The target is a DUF1832 domain-containing protein from Bacillaceae: MSNRRMLLSEEGKQILDRVVDSLECERPMAVKIALAKGISISEGPVSEQYSPGKNKWTIPDNIIKDKEFLLFKHLIINEVSTPLTDDDLHKHMLAFIEKGLRKLEDDLENKTSMEDFRLRII

The starting antibody Fv, with its heavy and light chains each numbered sequentially: VH: EVQLVQSGAEVKKPGSSVKVSCKASGGTFSNIRISWVRQAPGQGLEWMGGIFPANGAKNYAQKFQGRVTITADESTSTAYMELSSLRSEDTAVYYCARRPMSYNPQRAYSWGQGTLVTVSS VL: NFMLTQPHSVSESPGKTVTISCTRSSGSFRQDPIYWYQQRPGSAPTTVIYRYSYRNSGVPDRFSGSIDSSSNSASLTISGLKTEDEADYYCQSVDFNPDEVVFGGGTKLTVL

The two are predicted to dock like this:
Amino acid sequence: MSNRRMLLSEEGKQILDRVVDSLECERPMAVKIALAKGISISEGPVSEQYSPGKNKWTIPDNIIKDKEFLLFKHLIINEVSTPLTDDDLHKHMLAFIEKGLRKLEDDLENKTSMEDFRLRII
Amino acid sequence: EVQLVQSGAEVKKPGSSVKVSCKASGGTFSNIRISWVRQAPGQGLEWMGGIFPANGAKNYAQKFQGRVTITADESTSTAYMELSSLRSEDTAVYYCARRPMSYNPQRAYSWGQGTLVTVSS
Amino acid sequence: NFMLTQPHSVSESPGKTVTISCTRSSGSFRQDPIYWYQQRPGSAPTTVIYRYSYRNSGVPDRFSGSIDSSSNSASLTISGLKTEDEADYYCQSVDFNPDEVVFGGGTKLTVL
């Protein structure tokens, strides 16, 4: 079986849908924002384990393309400080997405305005 | 573990104001949200408002808009809730509660011990 | 705005399992987090479940939270009931547009 499949936890998907609604953006964009946020707030690899829940969601393989993928790959390798196989890269990528989603949820709750929230993630 | 310690009970006249303090000890103040919740005798919990001290973002329940002011002082790790134009129905126990950031689950949610405010003539 | 409805009281014997429901009048638990609080008589509330199903620090794993999207409800389940579980239980949710926090009316759990 492919180890590249990224299965977002049930709670992660609930947060993703909230982020999509709040930002009025497309789901692929929200996933990339979450990934970038998760990397930016981390100090090394994600240590948290995310309970998968009942209704996991498969992140489509083609959301992050070409130059974006290379950028995120280099950011992740730099963050975890070790070379990664493709399978390990996708595992870390999923973990950063999960962490980033939870940070975005916190930012939505603690925003001074929606305009400020949008400016901080863009 | 972060503990929240609130100021003591108060007796107030109708029309006056009360300011309740909530001091966080044993942890950081700037990366948590402080909420204020009250409970009238024999009643349930009622949210009043909250503040995120790191950026000063705050929100108030519509019922209390215009009467409640929530502030925080990071240098003393203390949050404040001031309720003005007090009425007898404002007699309640006032709680502060902290919630850590969800992305960093190292910290537990916790509640202050409560502050009884009695409004009587 | 929305309301959260809980049963007024529930009771069950020690060692058994109880479920406390929390039904949301509008909007969806699918997108908005839910919290559960325990309040013993004469005491401040304590947090049991935060954000959907996570147990707060020090909460036994016999406490669990769940969501049923078809009925737009959430549940707190307590297995292996103990007499110290006798308390009032409150659910709470949020709507981030606008920022509105709502508590349920509370459920008195009696352990017989």

Every structure and binding outcome described here is computed rather than measured.

In round 1, the outcome of heavy S102→A + light Y52→D is a predicted loss of binding. The pair removes a hydroxyl from CDR-H3 and trades an aromatic ring for an acid in CDR-L2. Neither the start nor this variant can be placed reliably on the target, so contacts cannot explain the loss. The start remains the running best.

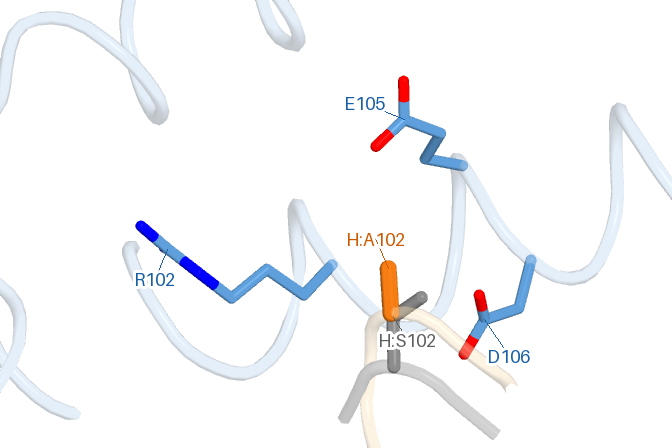
Heavy S102→A near target R102, E105 and D106, with the old side chain gray, the new one orange and target residues blue. Throughout, dashed lines are the polar contacts of just the one model drawn; the discussion ignores those that don't recur across predictions.

If light V101→Y is engineered into the binder, as in round 2, the target is expected to find it a tighter partner. A well-defined pose appears, in which the CDR-L3 tyrosine lies against target E109 and hydrogen-bonds to it. Valine has neither the reach nor the hydroxyl, which plausibly explains the gain. This variant becomes the running best.

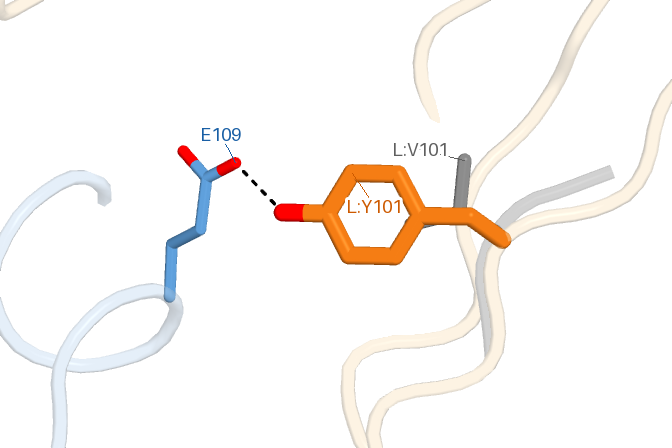
Light V101→Y beside target E109.

Round 3 tries heavy Y103→E; modelled binding drops sharply. The CDR-H3 tyrosine rests against target I41, R102 and K103, while its backbone hydrogen-bonds to target D106. With glutamate, the pose becomes uncertain. Despite the basic neighbours, this patch seems to value a broad ring above a complementary charge.

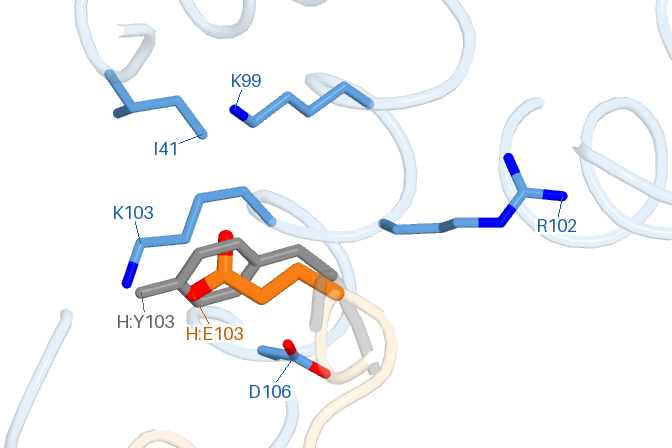
Heavy Y103→E among target I41, R102, K103 and D106.

Round 4 assesses heavy M101→N + light R51→N, whose predicted binding is far weaker than that of the running best. The CDR-H3 methionine leans on target D106, and the CDR-L2 arginine forms a salt bridge with target E11, though it sits near the like charge of target R102. Short, neutral asparagines probably replace neither the packing nor the bridge, and no dependable pose remains.

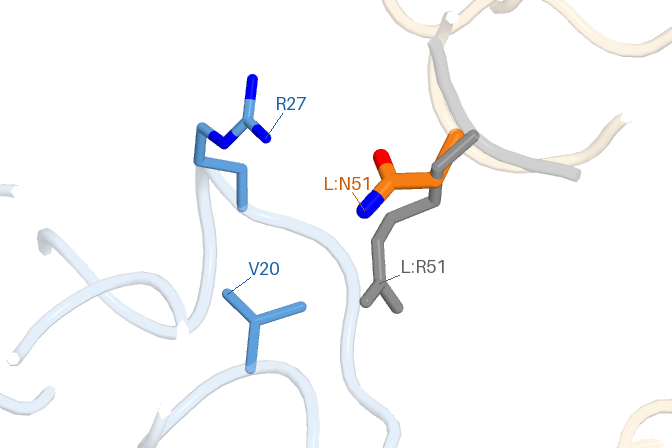
Light R51→N with target V20 and R27, the old binder overlaid on the new pose.

In round 5, the outcome of heavy S102→D is a large computed loss of binding. The serine hydrogen-bonds to the backbone of target R102 and engages target D106 through both its backbone and its hydroxyl. Aspartate cannot donate as that hydroxyl does and would put acid beside acid, a likely reason the pose loses definition in this background.

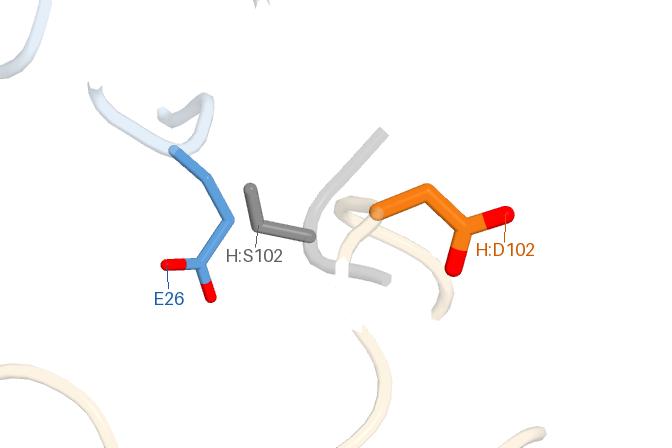
Heavy S102→D with target E26, the old binder overlaid on the new pose.

With heavy S102→L + light R30→G + light Q31→D in round 6, the target is expected to find the binder a much looser partner. Besides removing the serine hydroxyl, the set alters CDR-L1, where light R30 pairs with target D17, and light Q31 hydrogen-bonds to target D21 and, through its backbone, to target R18. The variant has no reliable placement, and the blame cannot be divided.

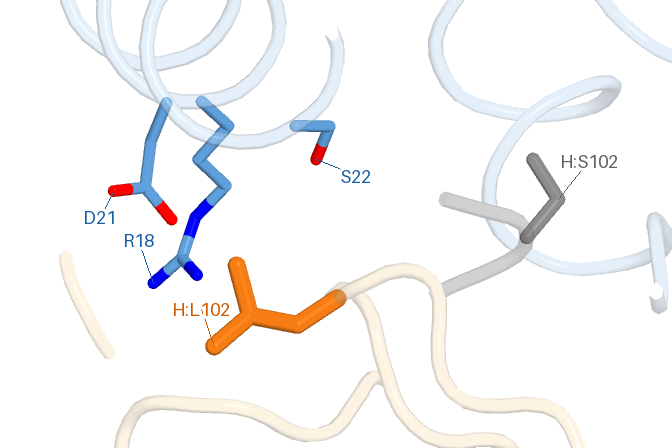
Heavy S102→L with target R18, D21 and S22, the old binder overlaid on the new pose.

Round 7 tries light F96→H + light D99→K; predicted binding falls steeply. In CDR-L3, the phenylalanine lies against target R18 and E109, and the aspartate forms a salt bridge with target K111. Histidine offers less nonpolar surface, and lysine would face a like charge. Either could explain why the pose turns uncertain.

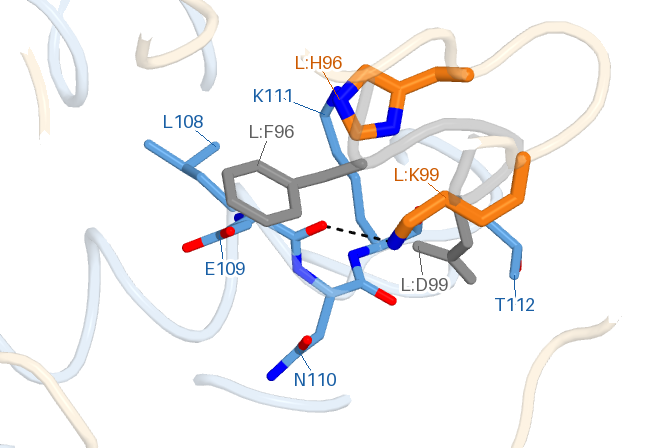
Light F96→H + light D99→K with target L108 through T112, the old binder overlaid on the new pose.

Round 8 assesses light R30→K, whose computed binding is about on par with that of the running best. The salt bridge to target D17 gives way to a backbone hydrogen bond with target Q14, suggesting that this bridge is dispensable. The running best still differs from the start only by light V101→Y.

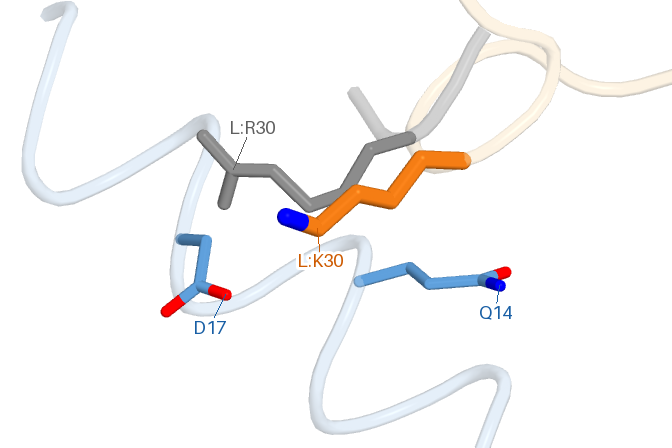
Light R30→K beside target Q14 and D17.

In round 9, the outcome of heavy R33→K + heavy M101→H + light Y101→Q is a large predicted loss. The CDR-H1 arginine hydrogen-bonds to target N110, the methionine contacts target D106, and the tyrosine holds target E109. All address one helical stretch, and disturbing them together may be why the binder has no clear pose.

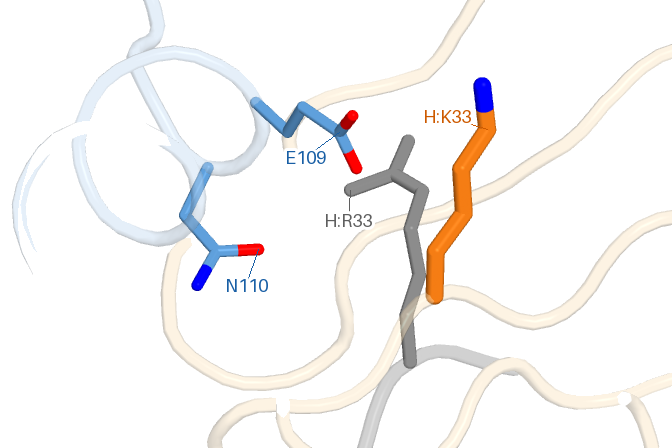
Heavy R33→K beside target E109 and N110.

If light S53→P + light V94→L is introduced, as in round 10, the binder is modelled as a tighter partner. Neither original residue contacts the target consistently. The CDR-L2 proline now grazes target E11 and S51, and the CDR-L3 leucine brushes target E109. Such faint contacts explain little, though proline may stiffen its loop and leucine may fill spare space. Both pass into the new running best.

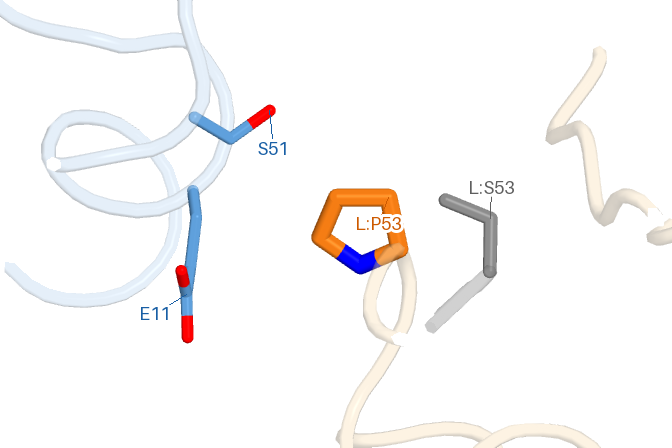
Light S53→P near target E11 and S51.

Round 11 tries heavy S102→D + light R30→K + light D99→I; predicted binding rises greatly, making this the running best. Light I99 exchanges the salt bridge with target K111 for packing against target E109. Light K30, like the arginine it replaces, only skims target Q14 and D17. Heavy D102 gives up the serine's hydrogen bonds and scarcely reaches target D106. Elsewhere, heavy R107 gains a salt bridge to target D106, and the backbones of light F29 and D32 gain hydrogen bonds to target Q14.

Note the dependence on context. On the earlier background, heavy S102→D alone is strongly unfavorable and light R30→K alone is neutral. That makes the isoleucine a candidate for the gain, but no variant isolates it, so the credit belongs to the combination.

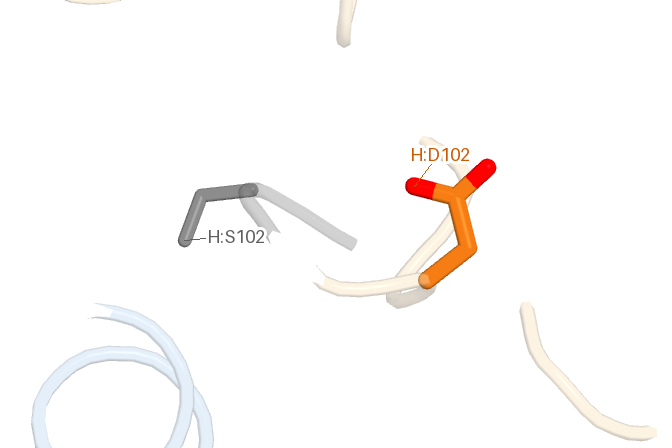
Heavy S102→D, the old binder overlaid on the new pose, with no target residue near enough to draw.

Round 12 assesses heavy F52→L + heavy Y103→L, whose modelled binding is far weaker than that of the running best. The CDR-H2 phenylalanine covers target N110, and the tyrosine sits against target I41 and K103. Leucines leave the pose unresolved, suggesting that hydrophobicity cannot stand in for a flat ring at one or both sites.

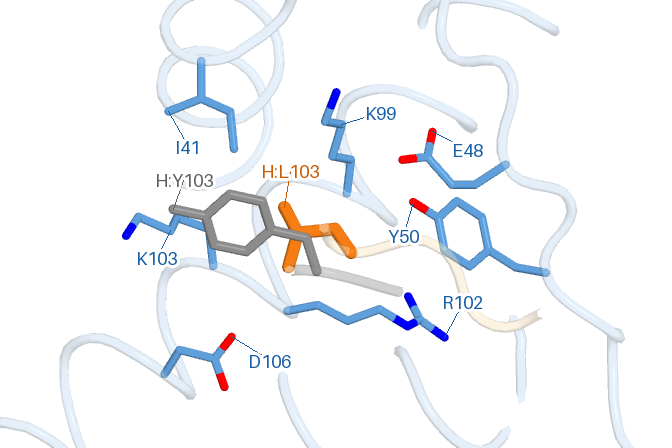
Heavy Y103→L among target I41, E48, Y50, R102 and K103.

In round 13, the outcome of heavy R33→N + light R51→H is a large loss of predicted binding. In the running best, heavy R33 forms a salt bridge with target E109 and hydrogen-bonds to target N110. Light R51 bridges target E11 and E105, hydrogen-bonds to target Q14 and rests on target I15. The replacements probably lack the length and charge for these roles, and no trustworthy pose results.

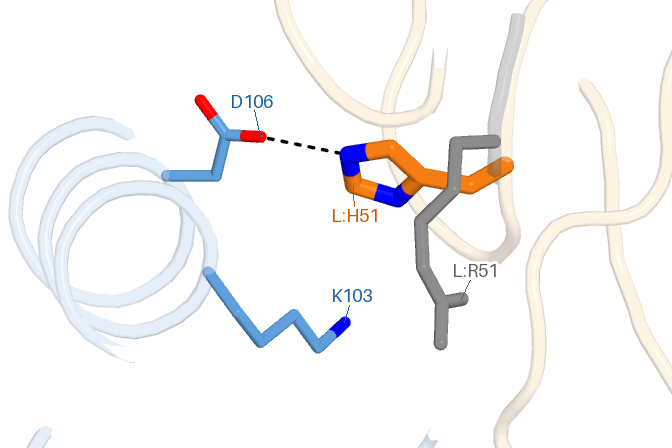
Light R51→H with target K103 and D106, the old binder overlaid on the new pose.

Given light Q31→D + light F96→Y in round 14, the target is expected to find the binder a far looser partner. The glutamine lies along target D17 and R18 and hydrogen-bonds to target D21, so aspartate risks repulsion from the acids. The phenylalanine nestles among target R18, E105, L108 and E109, where an added hydroxyl may not fit. The new pose is too uncertain to separate these explanations.

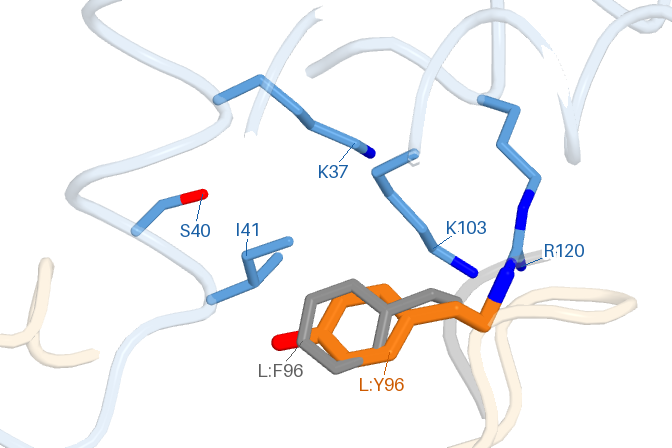
Light F96→Y with target K37, S40, I41, K103 and R120, the old binder overlaid on the new pose.

Round 15 tries heavy F52→S; computed binding drops. Serine hydrogen-bonds to target N110 in place of the ring's packing, and heavy A57 now also contacts that residue. However, heavy N55 loses its hydrogen bond to the backbone of target N110, and light F96 loses its packing against target E109. The new contacts apparently do not repay these losses.

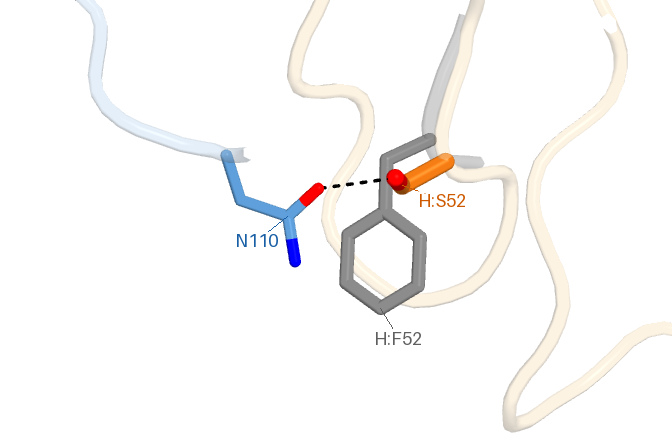
Heavy F52→S beside target N110.

Round 16 assesses light R51→F, whose predicted binding is far weaker than that of the running best. Phenylalanine retains bulk but cannot reproduce the salt bridges to target E11 and E105 or the hydrogen bond to target Q14, and the pose becomes unreliable. This lone substitution suggests that the arginine's charge and hydrogen bonding matter.

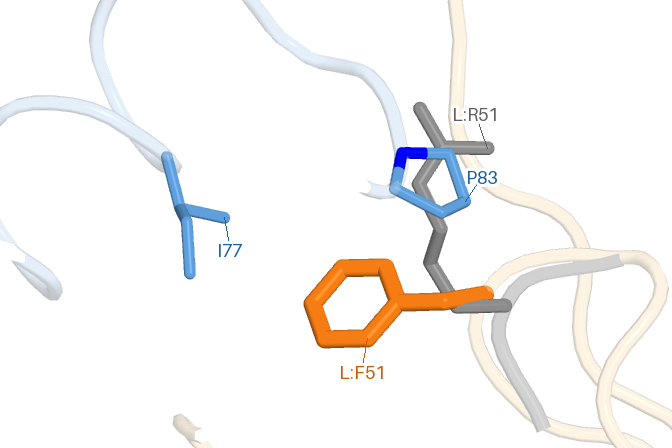
Light R51→F with target I77 and P83, the old binder overlaid on the new pose.

In round 17, the outcome of heavy F52→H + heavy R107→H + light N97→E is a large modelled loss. Heavy H52 only grazes target D106 and N110, and heavy H107 forfeits the CDR-H3 salt bridge to target D106. Light E97 stays marginal in CDR-L3, near target K111 and M114. Heavy A57 gains contact with target N110, but heavy N55 loses its hydrogen bond there and heavy Y103 leaves target I41 and K103, so the disruption seems to spread.

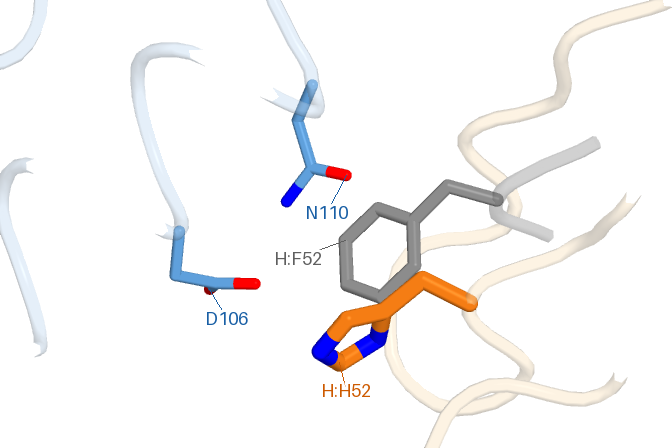
Heavy F52→H near target D106 and N110.

The best design overall is that of round 11, which carries heavy S102→D + light R30→K + light S53→P + light V94→L + light D99→I + light V101→Y. It has a confidently modelled interface and is predicted to bind far better than the start: VH: EVQLVQSGAEVKKPGSSVKVSCKASGGTFSNIRISWVRQAPGQGLEWMGGIFPANGAKNYAQKFQGRVTITADESTSTAYMELSSLRSEDTAVYYCARRPMDYNPQRAYSWGQGTLVTVSS VL: NFMLTQPHSVSESPGKTVTISCTRSSGSFKQDPIYWYQQRPGSAPTTVIYRYPYRNSGVPDRFSGSIDSSSNSASLTISGLKTEDEADYYCQSLDFNPIEYVFGGGTKLTVL

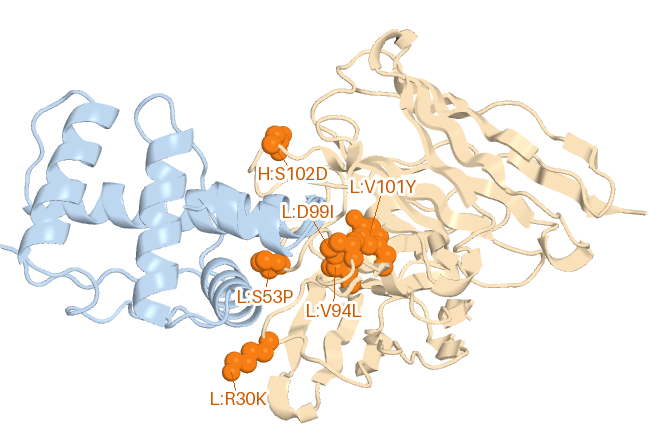
The whole final complex, with the target pale blue, the binder pale orange and side chains that differ from the start as orange spheres.

For this target, the predictions favor arginines facing its helical acids: light R51 at target E11 and E105, heavy R33 and R99 at target E109, and heavy R107 at target D106. They also favor aromatic and aliphatic cover around target E109, supplied by light L94, F96, I99 and Y101 and heavy M101. Rings suit heavy position 52, over target N110, and heavy position 103, against target I41 and K103. Neutral hydrogen bonding, as from light Q31, appears to suit target D21, while light position 30 accepts either arginine or lysine.

The predictions argue against shortening or neutralizing the central arginines and against trading the interface rings for smaller or more polar side chains. Placing an acid near the target's own acids is also risky, although heavy D102 shows that a substitution disfavored alone can belong to a favored combination.